# Reading a minibinder's interface with nitrogen regulatory protein

The target is nitrogen regulatory protein, or a domain of it: MTDTSLTIENILAPELTLCRVPASSKKRVMETIAEQIQQHDALLSDTQIFTNLVARERLGSTGIGQGIAIPHCRLEGLDHVVGVLLTLEEGVAFDAIDNQPVDLVFTLIVPKEATSEHLELLSQLAEKFNERAFCDQLRQCTDAGSLYRRMTAETS

The starting design is an 82-residue minibinder: QNFLYLLMQVAKLQFKDFIYEIEELLENEEVDEEEIEEEVEEFEKFLFKLFVKFFKKNGGSIEEAEYYFDLFIEYFWEELNQ

Predicted complex (target, then binder):
Amino acid sequence: MTDTSLTIENILAPELTLCRVPASSKKRVMETIAEQIQQHDALLSDTQIFTNLVARERLGSTGIGQGIAIPHCRLEGLDHVVGVLLTLEEGVAFDAIDNQPVDLVFTLIVPKEATSEHLELLSQLAEKFNERAFCDQLRQCTDAGSLYRRMTAETS
Amino acid sequence: QNFLYLLMQVAKLQFKDFIYEIEELLENEEVDEEEIEEEVEEFEKFLFKLFVKFFKKNGGSIEEAEYYFDLFIEYFWEELNQ
């Protein structure tokens, strides 16, 4: 039995949406993500989040091409999925297979006990990012509020 | 064309995550072989549905989705056995 009501829109909070972040390396991007999650929920360890993101990334880059990366990892002590959306001020090398720098990043942190939730969310992200116009709209946002609203807007 | 590239890359992420999870289960000797087979079947069914969904949304056919899904699955299971 899977939780099919779990959606990208429901796991993203405005405080975990960052626009035109000035990070200039893959490591700094992951540190920024971890720091923002800890600021949002101080019971979570930014050091552990960063460590787990790096560990997953070493299994193979999460840069899926066309300037997009989907870092993800499991975290002990977490009881719900956490999403972080960010755009970068400038593209960053992410070892993506197409060798293009990444400027659009969606991060998924899942509970250690979860088995299928991140797979469903990866599928939803693939559907959203398959729309090039949508990705360009996200990249054109100049503030976090606009970025959050664009990502969570209902499409008809 | 472009949707196929994205589909393949996301499917690759999902496959790597699944394999890592299966390897963790195998290290737990309490896991039944039939449970592993069920997990594999469910994962492949999930992934096939994703291929069909992407092809349909992008003007492709179910037959094309099946073709590329079979190639993907064959390639990655073969790579795992090396």
């Amino acid at each position: 039995m899977t939780d099919t009501s779990l959606t990208i829109e429901n796991i993203l909070a405005p405080e975990l949406t960052l626009c035109r972040v000035p990070a200039s390396s893959k490591k700094r991007v992951m540190e920024t993500i971890a720091e923002q999650i800890q600021q949002h929920d101080a019971l979570l360890s930014d050091t552990q989040i960063f460590t787990n993101l790096v560990a997953r990334e070493r299994l193979g880059s999460t840069g899926i091409g066309q300037g997009i990366a989907i870092p993800h990892c499991r975290l002990e002590g977490l009881d719900h999925v956490v999403g972080v959306l960010l755009t970068l001020e400038e593209g960053v090398a992410f070892d993506a297979i197409d060798n293009q720098p990444v400027d659009l990043v969606f991060t998924l942190i899942v509970p250690k006990e979860a088995t299928s939730e991140h797979l469903e969310l990866l599928s939803q992200l693939a559907e959203k990012f398959n729309e090039r116009a949508f990705c360009d709209q996200l990249r054109q946002c100049t503030d976090a509020g606009s970025l959050y609203r664009r990502m969570t807007a209902e499409t008809s | 064309q472009n949707f196929l590239y994205l589909l393949m890359q996301v499917a690759k992420l999902q496959f790597k995550d699944f394999i890592y999870e299966i390897e963790e289960l195998l290290e737990n000797e309490e896991v039944d072989e039939e449970e592993i087979e069920e997990e594999v079947e469910e994962f492949e069914k999930f992934l096939f549905k994703l291929f069909v969904k992407f092809f349909k949304k992008n003007g492709g056919s179910i037959e094309e989705a099946e073709y590329y899904f079979d190639l993907f699955i064959e390639y990655f299971w073969e790579e795992l056995n090396q």

The site includes a helical stretch of the target from H118 to N130, helical residues R56 and L59, a loop carrying T62 and I64, and strand residues H72 and R74. The binder meets it with its first and second helices. Every structure and every change in binding here is predicted computationally, not measured.

Every mutation is in the binder, and each candidate is built from and compared with the best design so far.

## 1. Q14S

Binder Q14, on the first helix, lies against target L119 and L122 and hydrogen-bonds to S123 and the L119 backbone. Can the smaller polar residue of Q14S do the same job?

The mutation is expected to reduce affinity. Serine only grazes the two leucines and makes neither hydrogen bond, probably because it lacks glutamine's reach.

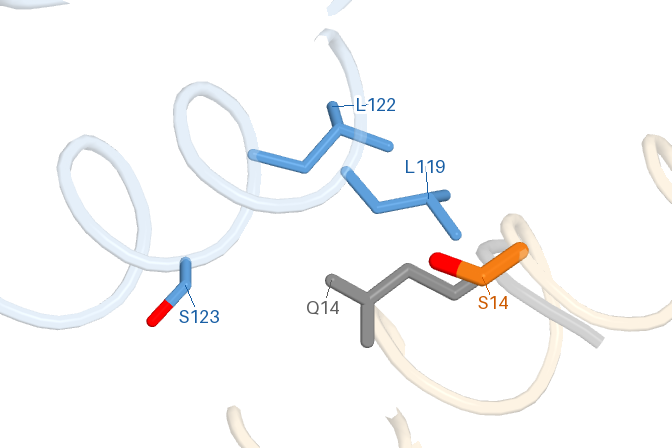
Q14S beside target L119, L122 and S123, with the old side chain gray, the new one orange and target residues blue. In every panel, a dashed line is a polar contact in that particular model; the description keeps to bonds found in a majority of the models.

## 2. L6S

Near the start of the first helix, L6 nestles among target I64, A126, F129 and N130. What happens when L6S puts a small hydroxyl-bearing side chain there?

Predicted affinity falls sharply, and the binder can no longer be placed reliably on the target. This largely nonpolar patch probably needs a hydrophobic side chain to cover it.

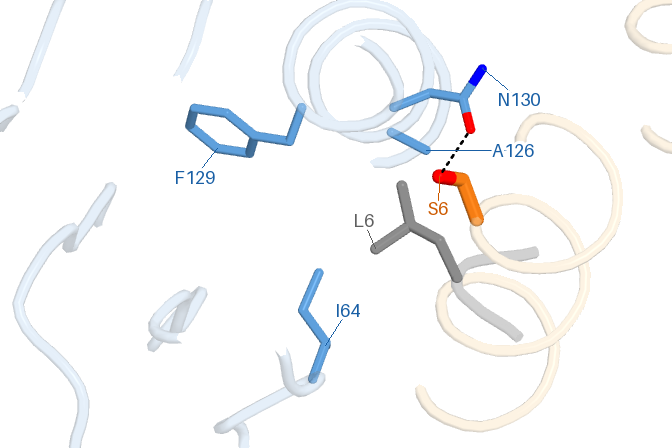
L6S with target I64, A126, F129 and N130.

## 3. F46N

On the second helix, F46 rests against target L119 and E120. How does F46N, exchanging the ring for a short amide, fare?

It is computed to be unfavorable. Asparagine makes no lasting contact with the target, which suggests that the ring's broad surface is useful here.

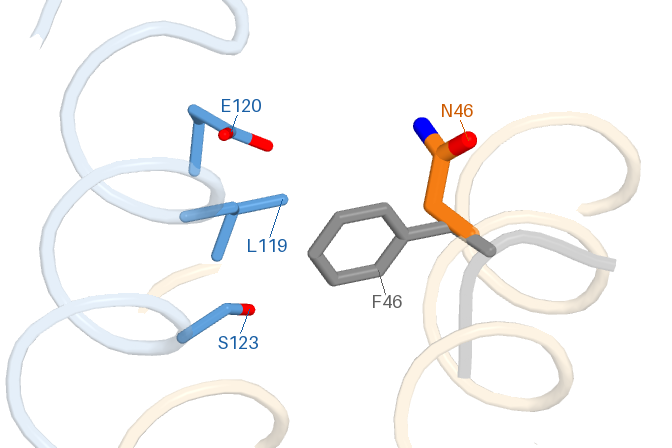
F46N near target L119, E120 and S123.

## 4. F43Y

One helical turn earlier, F43 also touches target L119. F43Y keeps the ring and adds a hydroxyl. What does that addition do?

The calculation strongly disfavors it and finds no dependable bound arrangement. The hydroxyl may crowd its surroundings or be buried without a partner, but there are no reliable contacts to settle the matter.

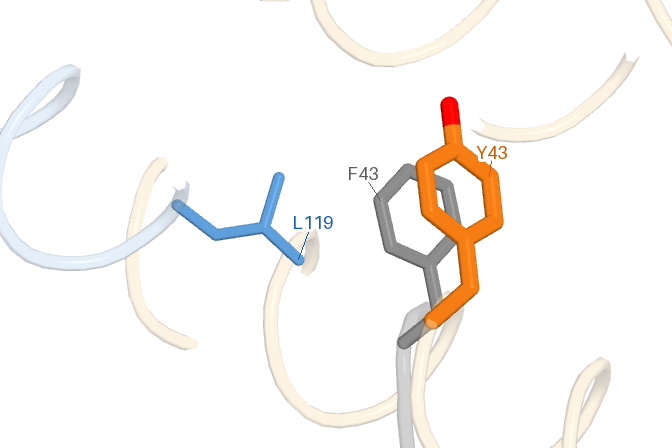
F43Y beside target L119.

## 5. F46Y

F46Y makes the same addition to the ring that lies against target L119 and E120. Does a hydroxyl suit this position?

Predicted affinity falls. Tyrosine still touches L119 and gains a hydrogen bond to its backbone, but loses contact with E120. The new bond apparently does not repay the altered fit, and both substitutes at this position trail phenylalanine.

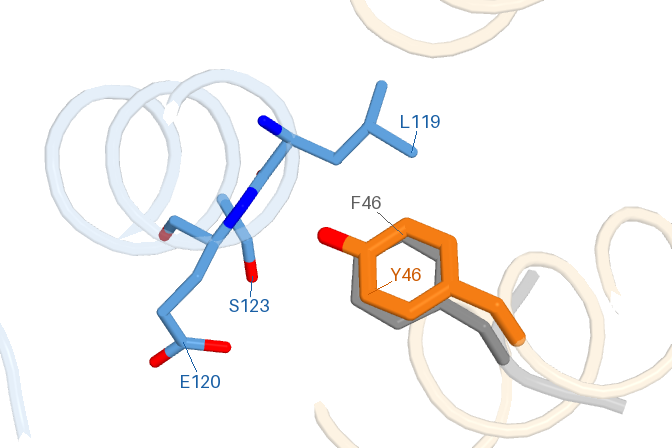
F46Y near target L119, E120 and S123.

## 6. D17T

D17, on the first helix, forms a salt bridge with target R56 and both touches and hydrogen-bonds to H72 and H118. Can neutral threonine stand in, as D17T?

The mutation is expected to reduce affinity greatly, and the modelled complex becomes uncertain. Threonine can form hydrogen bonds, but it probably cannot replace a negative carboxylate amid an arginine and two histidines.

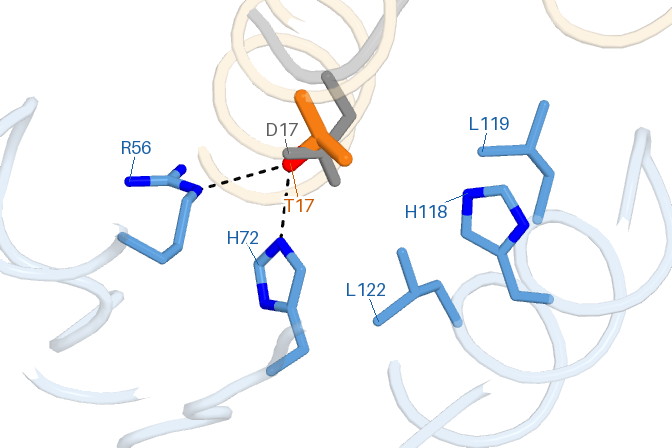
D17T among target R56, H72, H118, L119 and L122.

## 7. L13R and K57Y

L13, on the first helix, contacts target T62 and I64, while K57, on the second, forms a salt bridge with target E127. What follows when L13R adds a charge and K57Y removes one?

The pair is computed to be highly unfavorable, with no trustworthy placement of the binder. Arginine may fit poorly in leucine's place near positive target R56, and tyrosine cannot keep the salt bridge. Either mutation, or both, could be responsible.

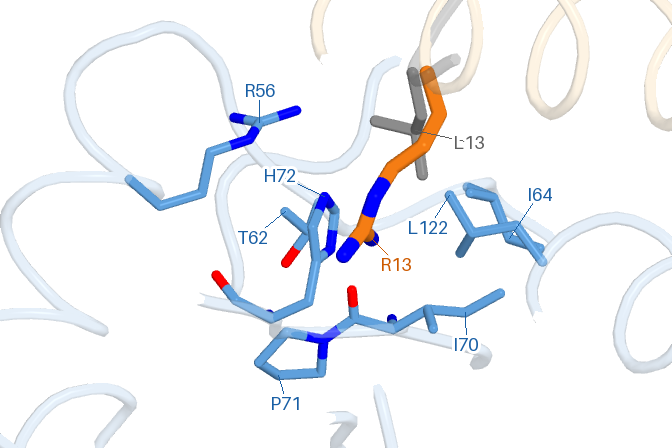
L13R, laid onto the earlier design's pose, with nearby target residues including R56, T62, I64 and H72.

## 8. K16R

K16, on the first helix, hydrogen-bonds to the backbone of target L59. K16R keeps the charge but changes the group carrying it. Does the difference matter?

Predicted affinity is essentially unchanged. Arginine only brushes R56 and L59, so the lost hydrogen bond seems to contribute little. The binder keeps K16.

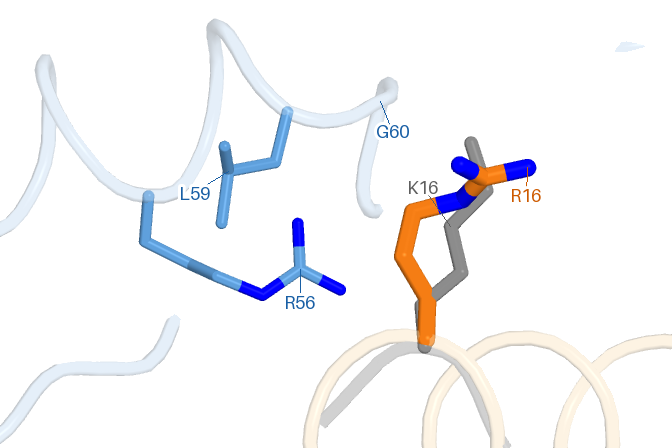
K16R near target R56, L59 and G60.

## 9. E21I

Farther along the first helix, E21 forms a salt bridge with target R74. What comes of trading that charge for a branched hydrocarbon in E21I?

The trade is expected to enhance affinity, and this candidate becomes the best design so far. Isoleucine rests against target T115, while binder E24 takes up a salt bridge with R74 and binder L13 gains contact with H72. The likely benefit is added nonpolar contact while R74 still has an acidic partner.

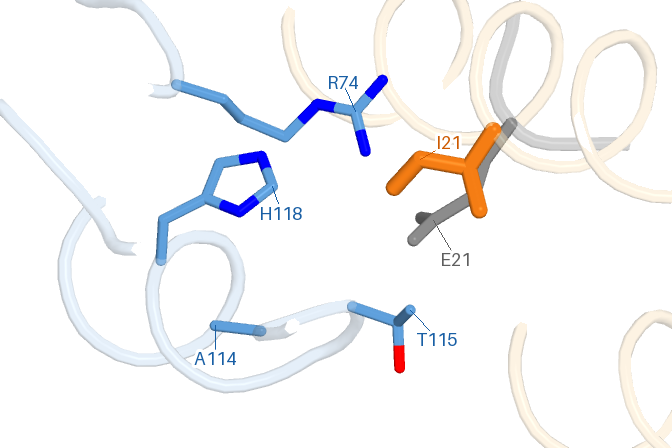
E21I with target R74, A114, T115 and H118.

## 10. Q9A

In the design now carrying E21I, Q9 on the first helix touches target I64. Q9A trims it to a methyl group. How does the interface respond?

The calculation favors the mutation, which is carried forward. Alanine touches both I64 and I97, and binder E24 gains a salt bridge with target K112. A small, helix-friendly residue may let the binder settle better against the two isoleucines.

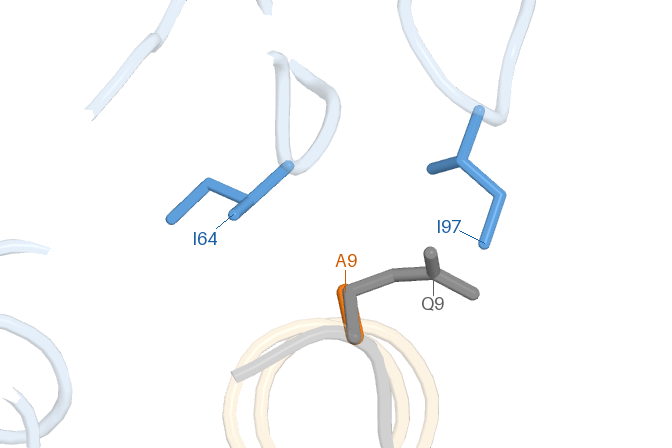
Q9A beside target I64 and I97.

## 11. Y5E and E24D

Y5, which initially touched target I97, has no persistent target contact at this stage. E24, on the same helix, pairs with target R74 and K112. What do Y5E and the shorter acid of E24D do together?

Predicted affinity stays about level, and neither mutation is kept. Neither new residue holds on to the target. The E24 salt bridges may be worth little, as exposed ones often are, or Y5E may offset their loss.

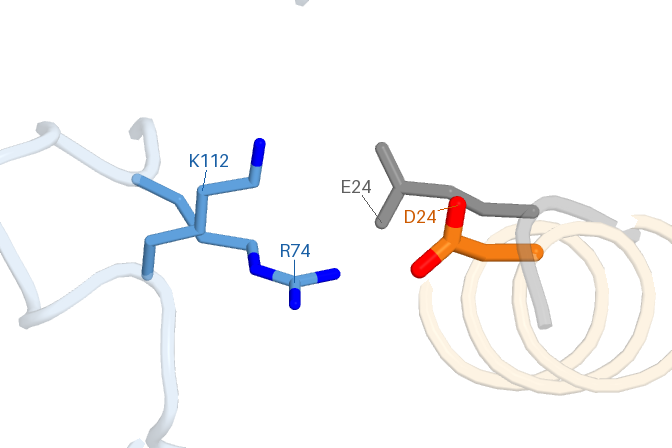
E24D near target R74 and K112.

## 12. F54Y

F54, on the second helix, covers target A126, E127 and N130. What is the effect of giving this ring a hydroxyl with F54Y?

Predicted affinity drops steeply. Tyrosine hydrogen-bonds to the backbone of A126 and E127, but of the original packing only that with A126 remains. Accommodating the hydroxyl probably costs more in fit than the bonds return.

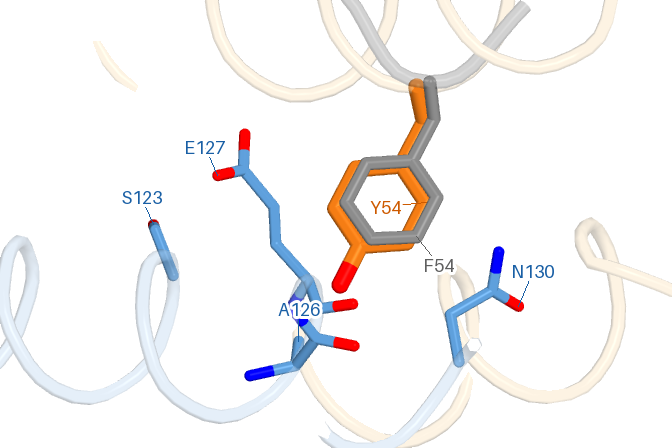
F54Y with target S123, A126, E127 and N130.

## 13. L13F

Binder L13 lies against target T62 and I64, and has also touched H72 since E21I. L13F keeps it hydrophobic while enlarging it. How does the site take a ring?

The mutation is strongly disfavored by the calculation, which no longer yields a convincing complex. The space may be too tight for phenylalanine. That would also fit the candidate containing L13R, although it had a second mutation.

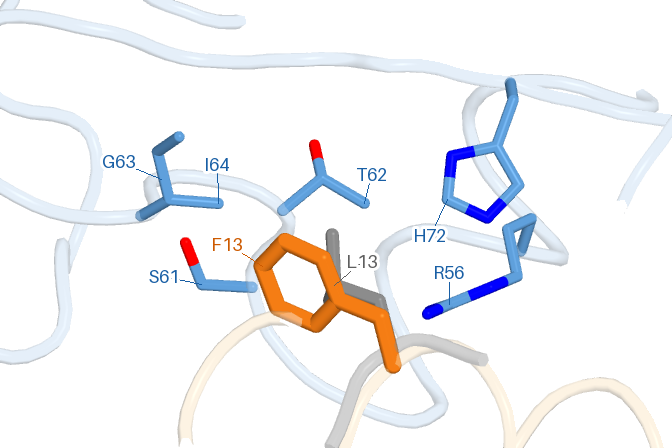
L13F among target R56, S61, T62, G63, I64 and H72.

## 14. K53R and F54M

On the second helix, K53 lies along target E127 and forms a salt bridge with it, while F54 covers A126, E127 and N130. What happens with K53R and F54M together?

The pair is computed to be roughly neutral and is not adopted. Arginine retains the salt bridge, and methionine touches E127 and N130 but not A126. In this pairing at least, a flexible nonpolar chain seems able to replace the ring.

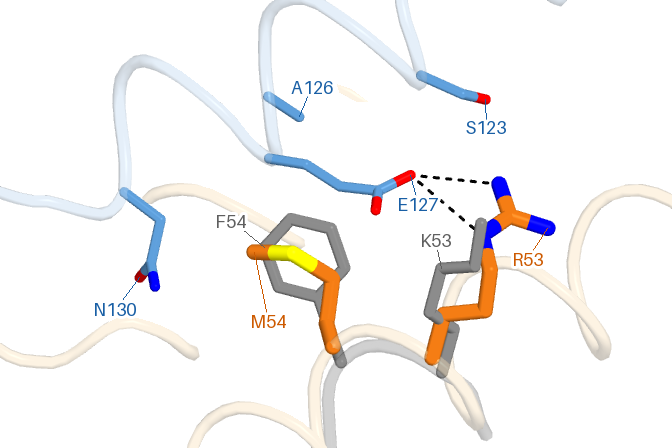
F54M and K53R with target S123, A126, E127 and N130.

## 15. E24W and L50V

E24 forms salt bridges with target R74 and K112, and L50, on the second helix, touches target S123. How do the bulky E24W and the smaller L50V fare together?

They are expected to reduce affinity. Tryptophan loses the salt bridges and only skims K112, valine still touches S123, and binder Y5 gains a hydrogen bond to the backbone of target I97. The salt bridges also vanish in the neutral E24D candidate, so their loss alone may not explain this result. Tryptophan's bulk or valine's weaker helix preference could contribute.

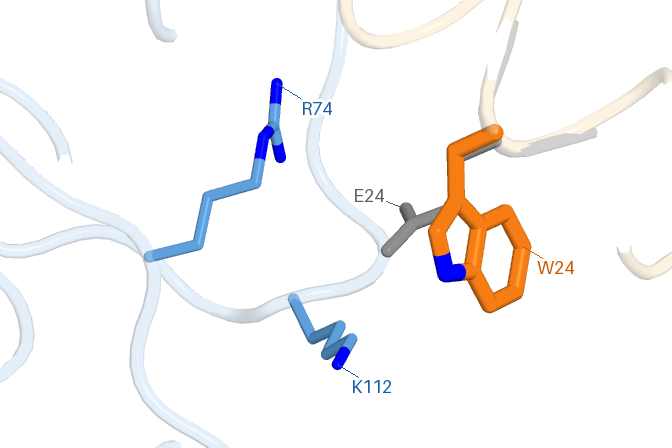
E24W near target R74 and K112.

## 16. N2R and L6I

At the start of the first helix, N2 makes only glancing contact with target Q66, while L6 sits among I64, A126, F129 and N130. What results from combining the longer N2R with the differently branched L6I?

Predicted affinity rises, and both mutations are kept. Arginine lies against Q66 and R132 and hydrogen-bonds to Q66 and the backbone of F129 and N130. Isoleucine retains only the A126 contact but, unlike serine, keeps the position hydrophobic. Arginine's reach plausibly helps, though neither mutation is tested alone.

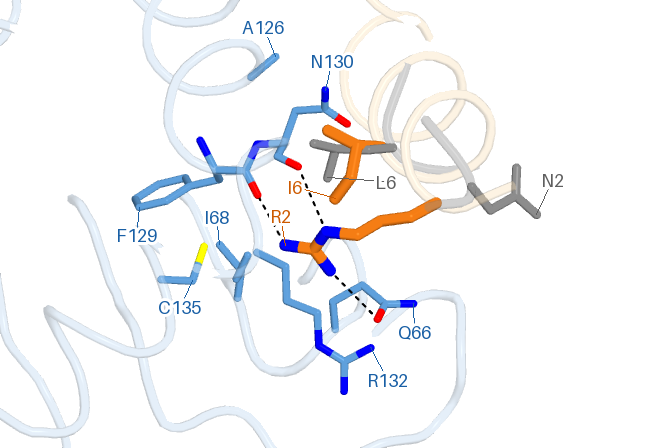
N2R and L6I with nearby target residues including Q66, A126, F129, N130 and R132.

## What this target wants from a binder

The best design overall carries N2R, L6I, Q9A and E21I: QRFLYILMAVAKLQFKDFIYIIEELLENEEVDEEEIEEEVEEFEKFLFKLFVKFFKKNGGSIEEAEYYFDLFIEYFWEELNQ

Its predicted affinity is far above that of the starting design, and its interface is modelled with confidence.

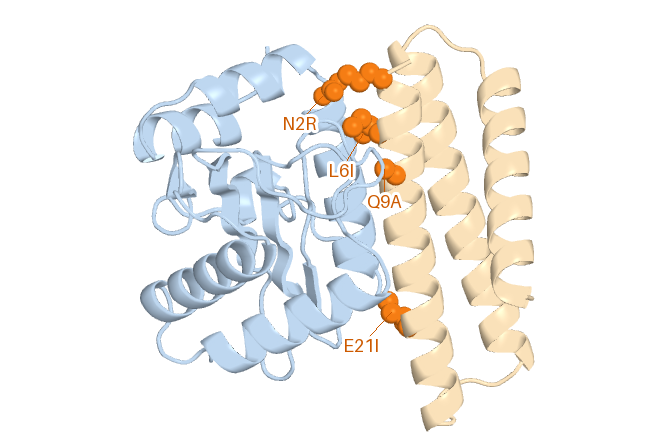
The final complex, with the target pale blue, the binder pale orange and side chains that differ from the start as orange spheres.

On the binder's first helix, the predictions favor a hydrophobic residue at position 6, alanine at 9, leucine at 13 and isoleucine at 21. They also favor well-placed polar groups: Q14 reaching target S123 and the L119 backbone, and acidic D17 among target R56, H72 and H118. Arginine at position 2 is favored in combination with I6.

On the second helix, they favor phenylalanine at 43 and 46, against target L119, and a nonpolar side chain at 54, near target E127 and N130. Binder positions 16, 24 and 53 accept conservative changes, the latter two tested only in pairs.

The calculations argue against serine at 6 or 14, a bulky ring at 13, threonine at 17, asparagine at 46 and tyrosine at 43, 46 or 54. At this site, a new hydrogen bond is not expected to help if it comes at the expense of a snug nonpolar fit.